# Building a minibinder against ferrous iron transport protein A

A lone tryptophan sits on a loop at the edge of this site on ferrous iron transport protein A from Bacillota, with a helix and an exposed strand nearby. The binder is an 87-residue miniprotein.

Target sequence: MPLSMVNPGQSVILKSIRWGSKLRKKLYDMGLTEGVKITVISDNINGAFIINVRGSRVVLGSSLTNQIIVDVI

Starting binder: SNPPEKIIFIFVIKKVKSEDEAKQKVLEVLGMFGYDVEIKAALKDDDGNYVVAAEARLKPTGKDYDVRAGAPPGQALVALLERLLNQ

Every structure and verdict here is a computer's prediction, with no laboratory measurement behind it. Each variant is built on and compared with the template, the best design so far, which stays unless I say otherwise. Substitutions always refer to the binder.

## 1. F11I/L43W

Binder F11 rests on target V59 and G61, and binder L43 on target K22 and L23. This variant is thought to leave the binder far less able to bind. I11 only grazes target L64, while W43 lies against target L23 and K26. Lost packing on the target strand may be responsible.

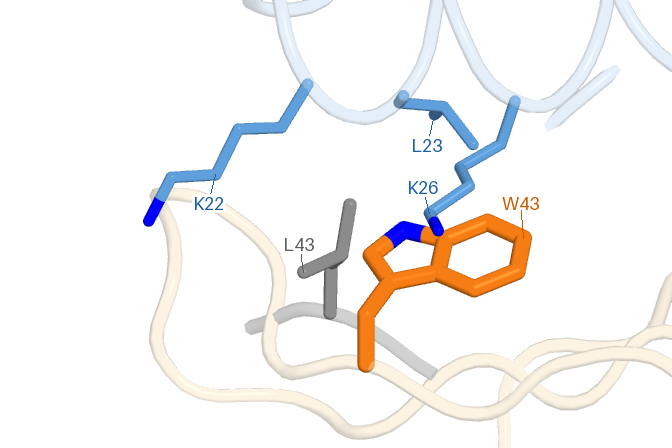
L43W near target K22, L23 and K26, with old side chains gray, new ones orange and target residues blue. The close-ups each come from a single predicted structure, whose polar contacts are dashed; a bond that most other predictions lack is treated as absent in the text.

## 2. A41M/L43G/A79D

Binder A41 touches target K26, L43 touches target K22 and L23, and binder A79 has no steady partner. Together, these substitutions likely leave complex formation unaffected. M41 spreads over the target helix and D79 hydrogen-bonds to target N44 and A48, but G43 loses its packing. Gains and losses may cancel.

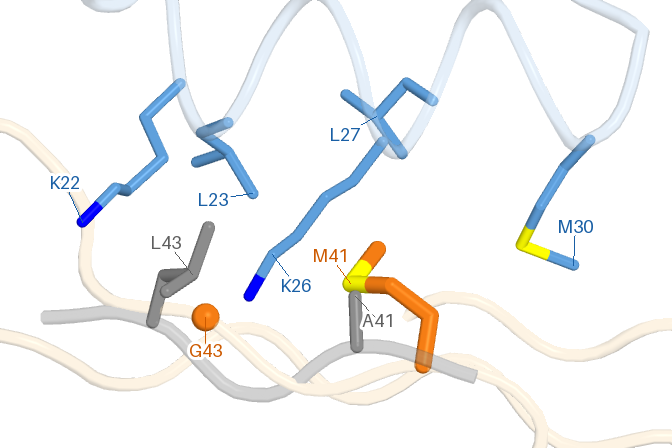
A41M/L43G beside target K22, L23, K26, L27 and M30.

## 3. F11Q/P72T/G74K

Binder F11 covers target V59 and G61, P72 meets target R57, and G74 brushes target I50. With these substitutions, the target is predicted to find the binder a much looser partner. The pose shifts, Q11 hardly touches the target, and neither T72 nor K74 finds a steady contact.

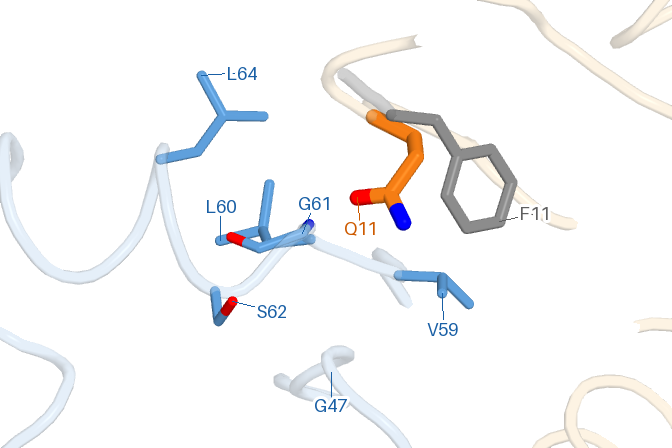
F11Q near target V59, L60, G61 and L64.

## 4. K14R/A41M/P72K

Binder K14 has no steady partner, A41 touches target K26, and P72 meets target R57. This variant is thought to be better able to bind, and becomes the template. R14 hydrogen-bonds to target S63, and M41 reaches target L23, K26 and L27, while K72 makes no lasting contact. The hydrogen bond and added hydrophobic burial could both contribute.

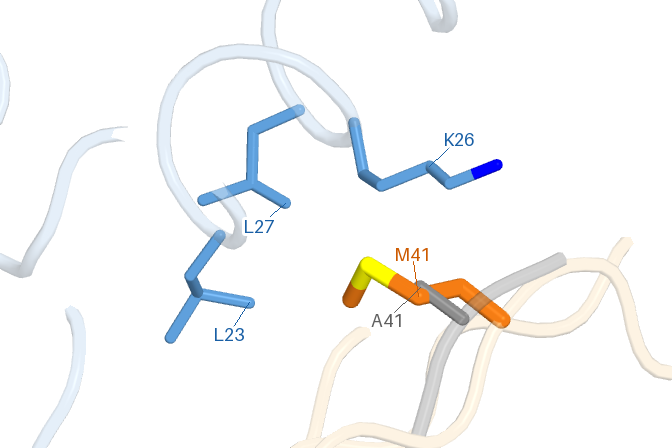
A41M against target L23, K26 and L27.

## 5. I10M/R68K/E82L

Binder I10 nestles among target L27, V58, L60 and L64, R68 leans on target R57, and E82 hydrogen-bonds to target S62. The combination likely disfavors complex formation. M10 extends to target M30 and L32, and K68 stays on R57, but L82 settles on target A48. Leucine cannot replace the hydrogen bonds to S62, which may outweigh the extra packing.

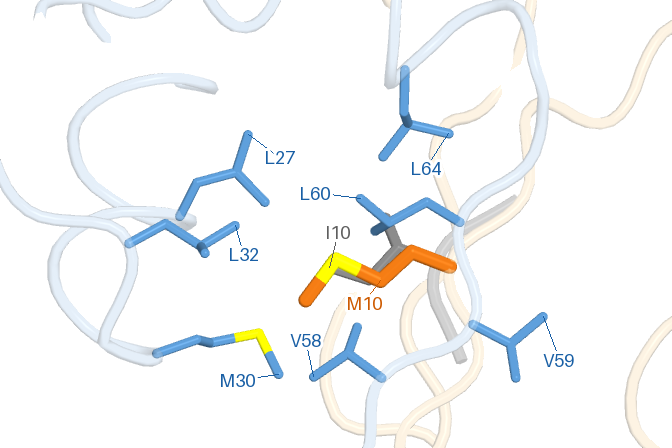
I10M among target L27, M30, L32, V58, L60 and L64.

## 6. F11R/Q75E/A79G

Binder F11 lies on target V59 and G61, Q75 hydrogen-bonds to target S42, N44 and A48, and A79 skims target N44 and N46. The target is expected to find this variant a far looser partner. All the new residues make only glancing contact. Target D43 may repel E75, although losing the F11 ring could matter as much.

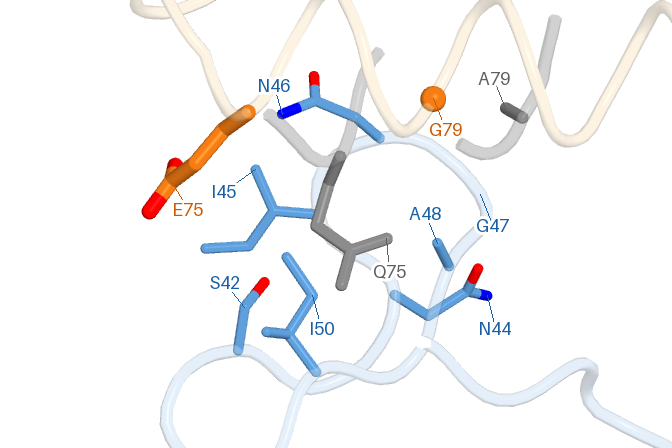
Q75E/A79G near target S42, N44, N46, A48 and I50.

## 7. F9S/V12T

Binder F9 packs against target V59, and V12 against target W19 and S63. This variant is thought to be much less able to bind. S9 scarcely reaches V59, and T12 hydrogen-bonds to S63 while binder R14 lets go of it. Polar side chains seem a poor trade for hydrophobic cover here.

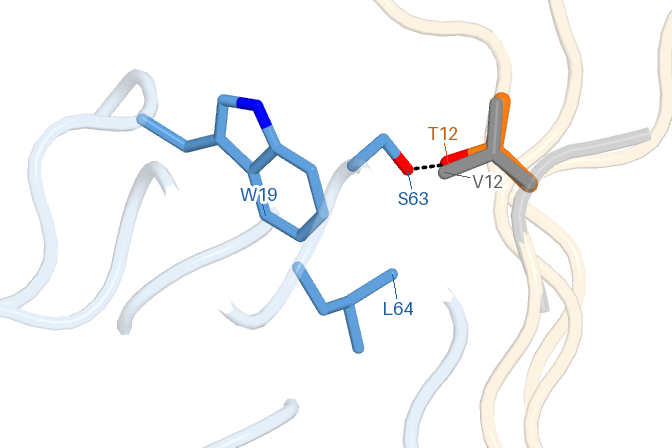
V12T near target W19, S63 and L64.

## 8. M41D/V51T

Binder M41 spans target L23, K26 and L27, and V51 touches target W19 and L23. The pair likely disfavors complex formation. D41 keeps only K26, and T51 only L23. Even with a lysine nearby, this patch appears to prefer nonpolar partners.

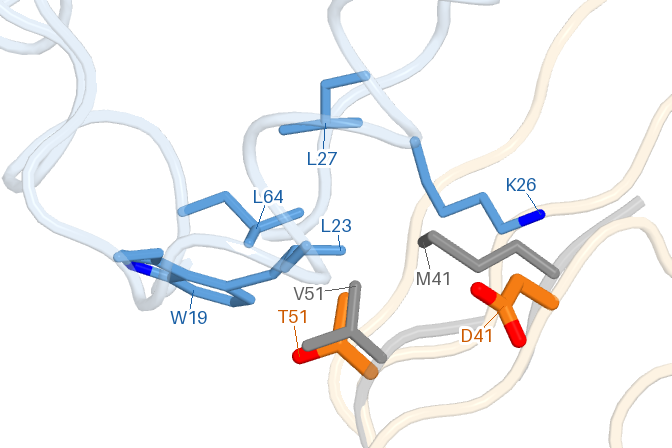
M41D/V51T facing target W19, L23, K26 and L27.

## 9. F9I/F11E/E82H

Binder F9 and F11 share target V59, and E82 hydrogen-bonds to target S62. With these substitutions, the target should find the binder a far looser partner, by prediction. I9 and E11 leave V59 largely uncovered, and H82 turns to target N46 and A48. Either loss could be costly.

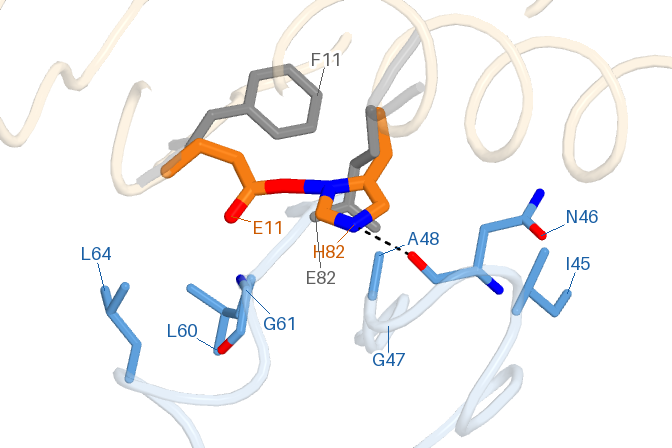
E82H/F11E near target N46, A48 and G61, with the old binder overlaid on the new pose.

## 10. I8L/I10L/Q75R

Binder I8 and I10 pair with the target strand and touch target V58, while Q75 hydrogen-bonds around target S42 and N44. This variant is thought to be less able to bind. Strand pairing survives and L8 gains target M30, but L10 loses V58. R75 bonds to the backbone of target D43 yet leaves target N44 and I50, so poorer fit may be the cost.

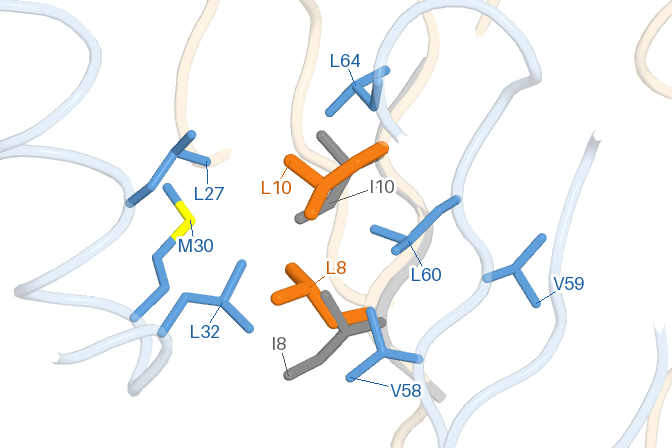
I10L/I8L near target L27, M30, V58 and L60.

## 11. R14L/M41L

Binder R14 hydrogen-bonds to target S63, and M41 covers target L23, K26 and L27. These substitutions likely disfavor complex formation strongly. L14 has no steady partner, L41 keeps only K26, and the pose shifts, breaking binder I8's strand pairing. Branched leucine may lack methionine's reach, though the lost hydrogen bond is also a suspect.

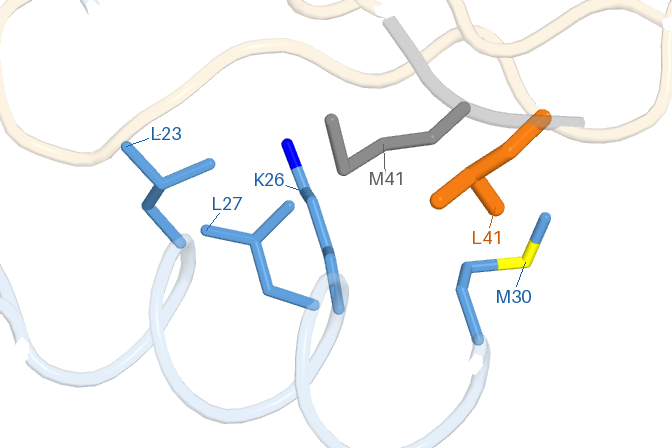
M41L beside target L23, K26, L27 and M30.

## 12. Q75M/V78I

Binder Q75 hydrogen-bonds to target S42, N44 and A48, and V78 touches target I50 and V59. The target is predicted to find this variant a tighter partner, so it becomes the template. M75 lies across target S42, D43, N44 and I50, and I78 keeps V59. Binder R68 and G70 gain backbone hydrogen bonds to target R57 and S42, respectively. Apparently a snug, neutral side chain can replace the glutamine's hydrogen bonds.

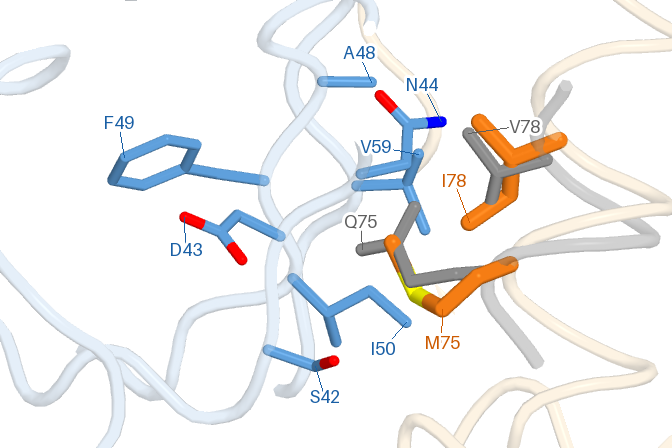
Q75M/V78I near target S42, D43, N44, I50 and V59.

## 13. V51I/A53F/E82Q

Binder V51 touches target W19 and L23, A53 touches target M30, and E82 hydrogen-bonds to target S62. This variant is thought to be far less able to bind. I51 keeps its partners, but F53 takes over target L23 and L27 from binder M41, suggesting crowding. Q82 still bonds to S62, though no longer to its backbone.

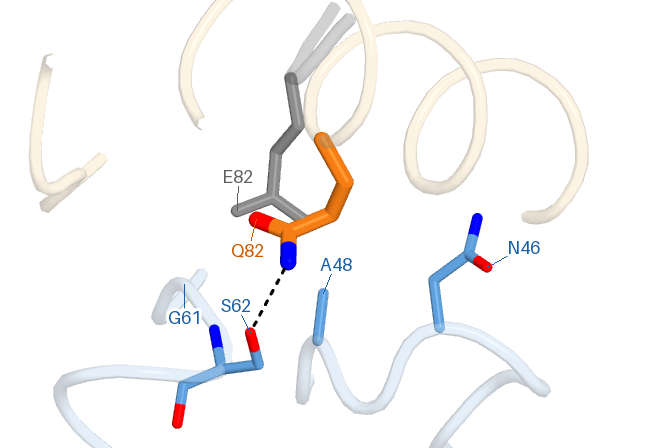
E82Q near target N46, A48, G61 and S62.

## 14. I7N/R68D

Binder I7 grazes target R57 and V59, while R68 rests on R57 and forms a backbone hydrogen bond with it, despite their like charges. The pair likely disfavors complex formation strongly. N7 only brushes R57, D68 forms no salt bridge, and binder G70 loses target S42. Side-chain reach may matter more than charge at 68.

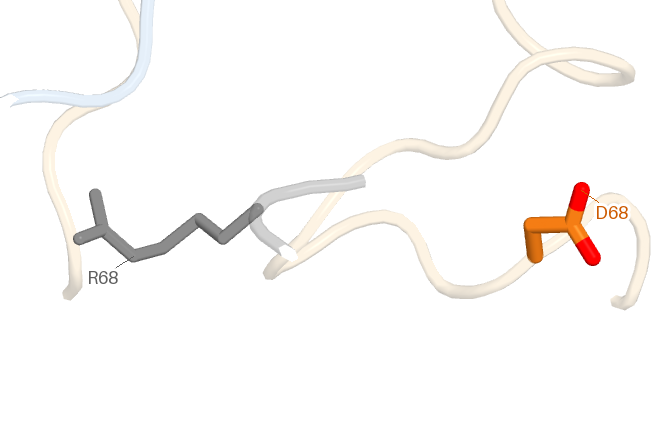
R68D, with the old binder overlaid on the new pose and no target residue close enough to draw.

## 15. I8V/F11Y/E82S

Binder I8 touches target V58, F11 touches target G61, and E82 hydrogen-bonds to target S62. The target is expected to find this variant a much looser partner. V8 and Y11 keep their predecessors' contacts, whereas S82 falls short of S62, making it the most visible suspect.

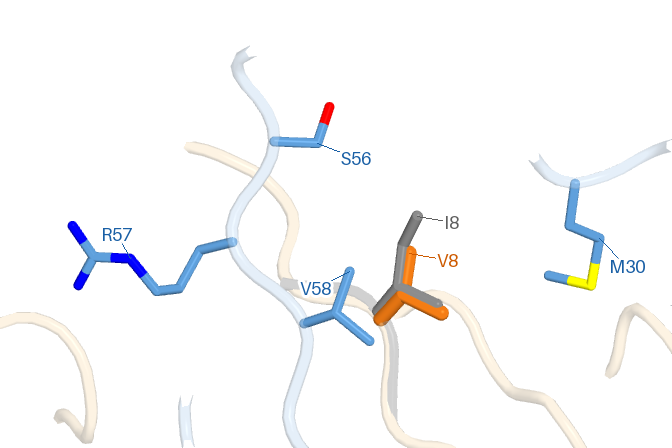
I8V near target M30, R57 and V58.

## 16. A69S/E82D

Binder A69 skims target I41 and R57, and E82 bonds to both the backbone and side chain of target S62. This variant is thought to be less able to bind. S69 changes little, while D82 keeps only the backbone bond. The charge is unchanged, so glutamate's extra length probably matters.

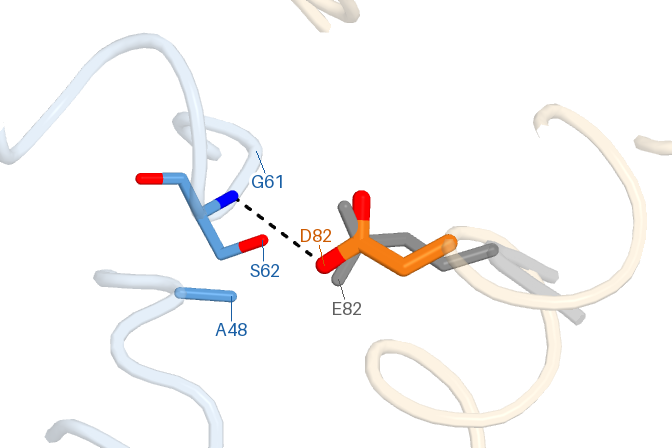
E82D near target A48, G61 and S62.

## 17. I7Q/V51I/E82T

Binder I7 grazes target R57 and V59, V51 touches target W19 and L23, and E82 holds target S62. The combination likely disfavors complex formation strongly. Q7 barely reaches R57, I51 adds target L64, and T82 moves to target G47 and A48. Losing S62 is again a plausible cause.

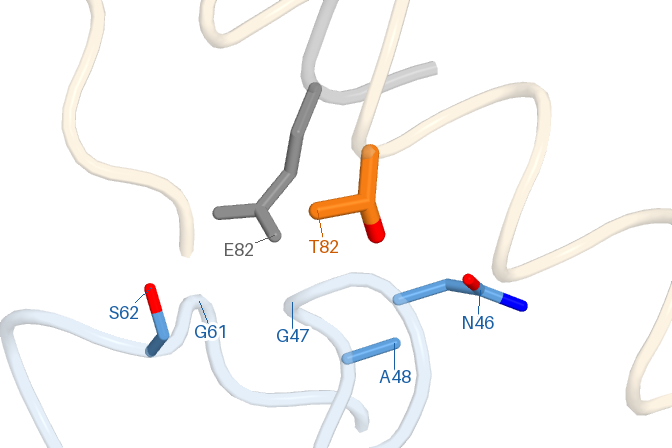
E82T near target G47, A48 and S62.

## 18. I8S/F11H

Binder I8 pairs with the target strand and touches target V58, while F11 rests on target G61. With these substitutions, the target is predicted to find the binder a far looser partner. S8 and H11 keep those contacts, although binder R68 and G70 lose some of theirs. The local contacts do not explain so large a drop.

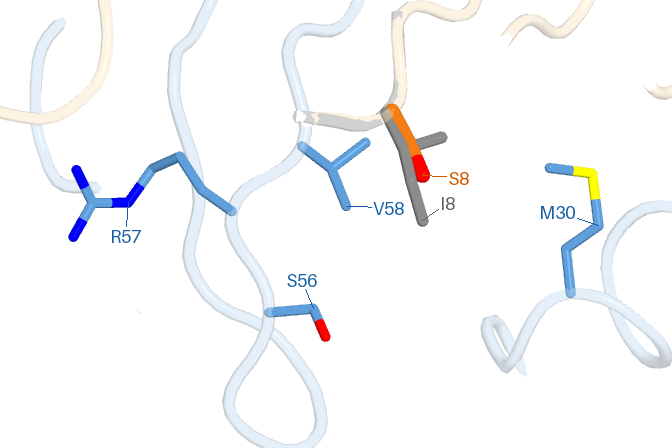
I8S near target M30, R57 and V58.

## 19. V67Q/I78K

Binder V67 brushes target I50 and V59, and I78 sits on V59. This variant is thought to be much less able to bind. The pose shifts, Q67 has no steady partner, and K78 ends up on target I45. The hydrophobic surface around V59 probably suits neither an amide nor a charge.

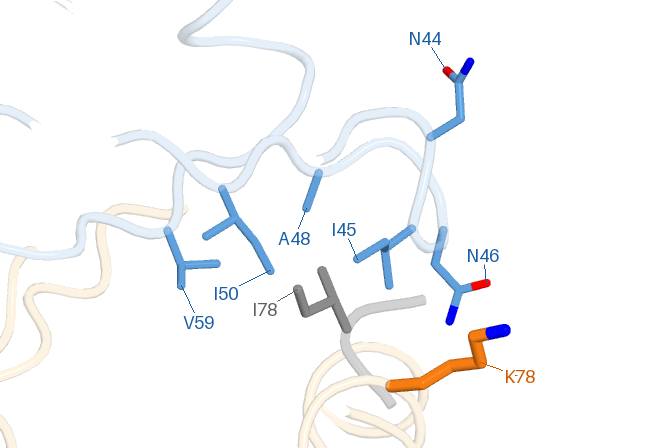
I78K near target I45, I50 and V59.

## The best design and what the target wants

Variant 12 is the best overall. It carries K14R/A41M/P72K/Q75M/V78I and has a confidently modelled interface, predicted to bind better than the start.

Final binder: SNPPEKIIFIFVIRKVKSEDEAKQKVLEVLGMFGYDVEIKMALKDDDGNYVVAAEARLKPTGKDYDVRAGAKPGMALIALLERLLNQ

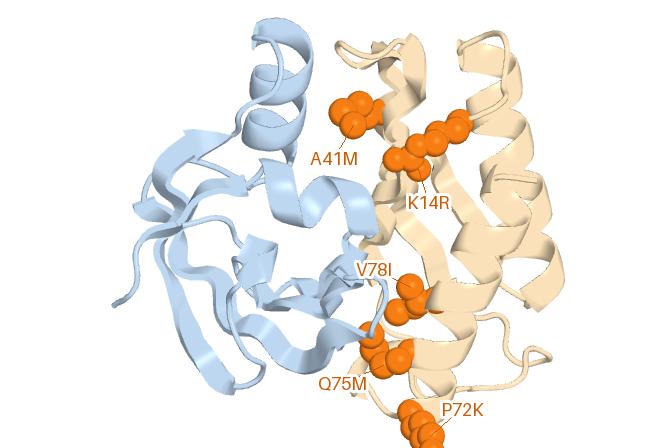
The final complex, with the target pale blue, the binder pale orange and changed side chains as orange spheres.

The predictions favor a binder strand whose I8 and I10 pair with the backbone of target R57, V59 and G61, with hydrophobic side chains from positions 8 to 12. Every variant that replaces binder F11 fares far worse. Against target W19 and the neighboring helix, they favor binder M41, L43 and V51, with a small residue at 53.

They also favor binder M75 over target S42 to N44 and I50, and an aliphatic residue at 78 on target V59. The preferred polar anchors are binder R14 at target S63, R68 at target R57, and E82 at target S62, where every replacement accompanies a predicted loss.

They argue against polar residues on the hydrophobic patches, charge at 75 or 78, and assuming that an acid near target R57 will form a salt bridge. Since every variant combines substitutions, each single-position preference remains an inference.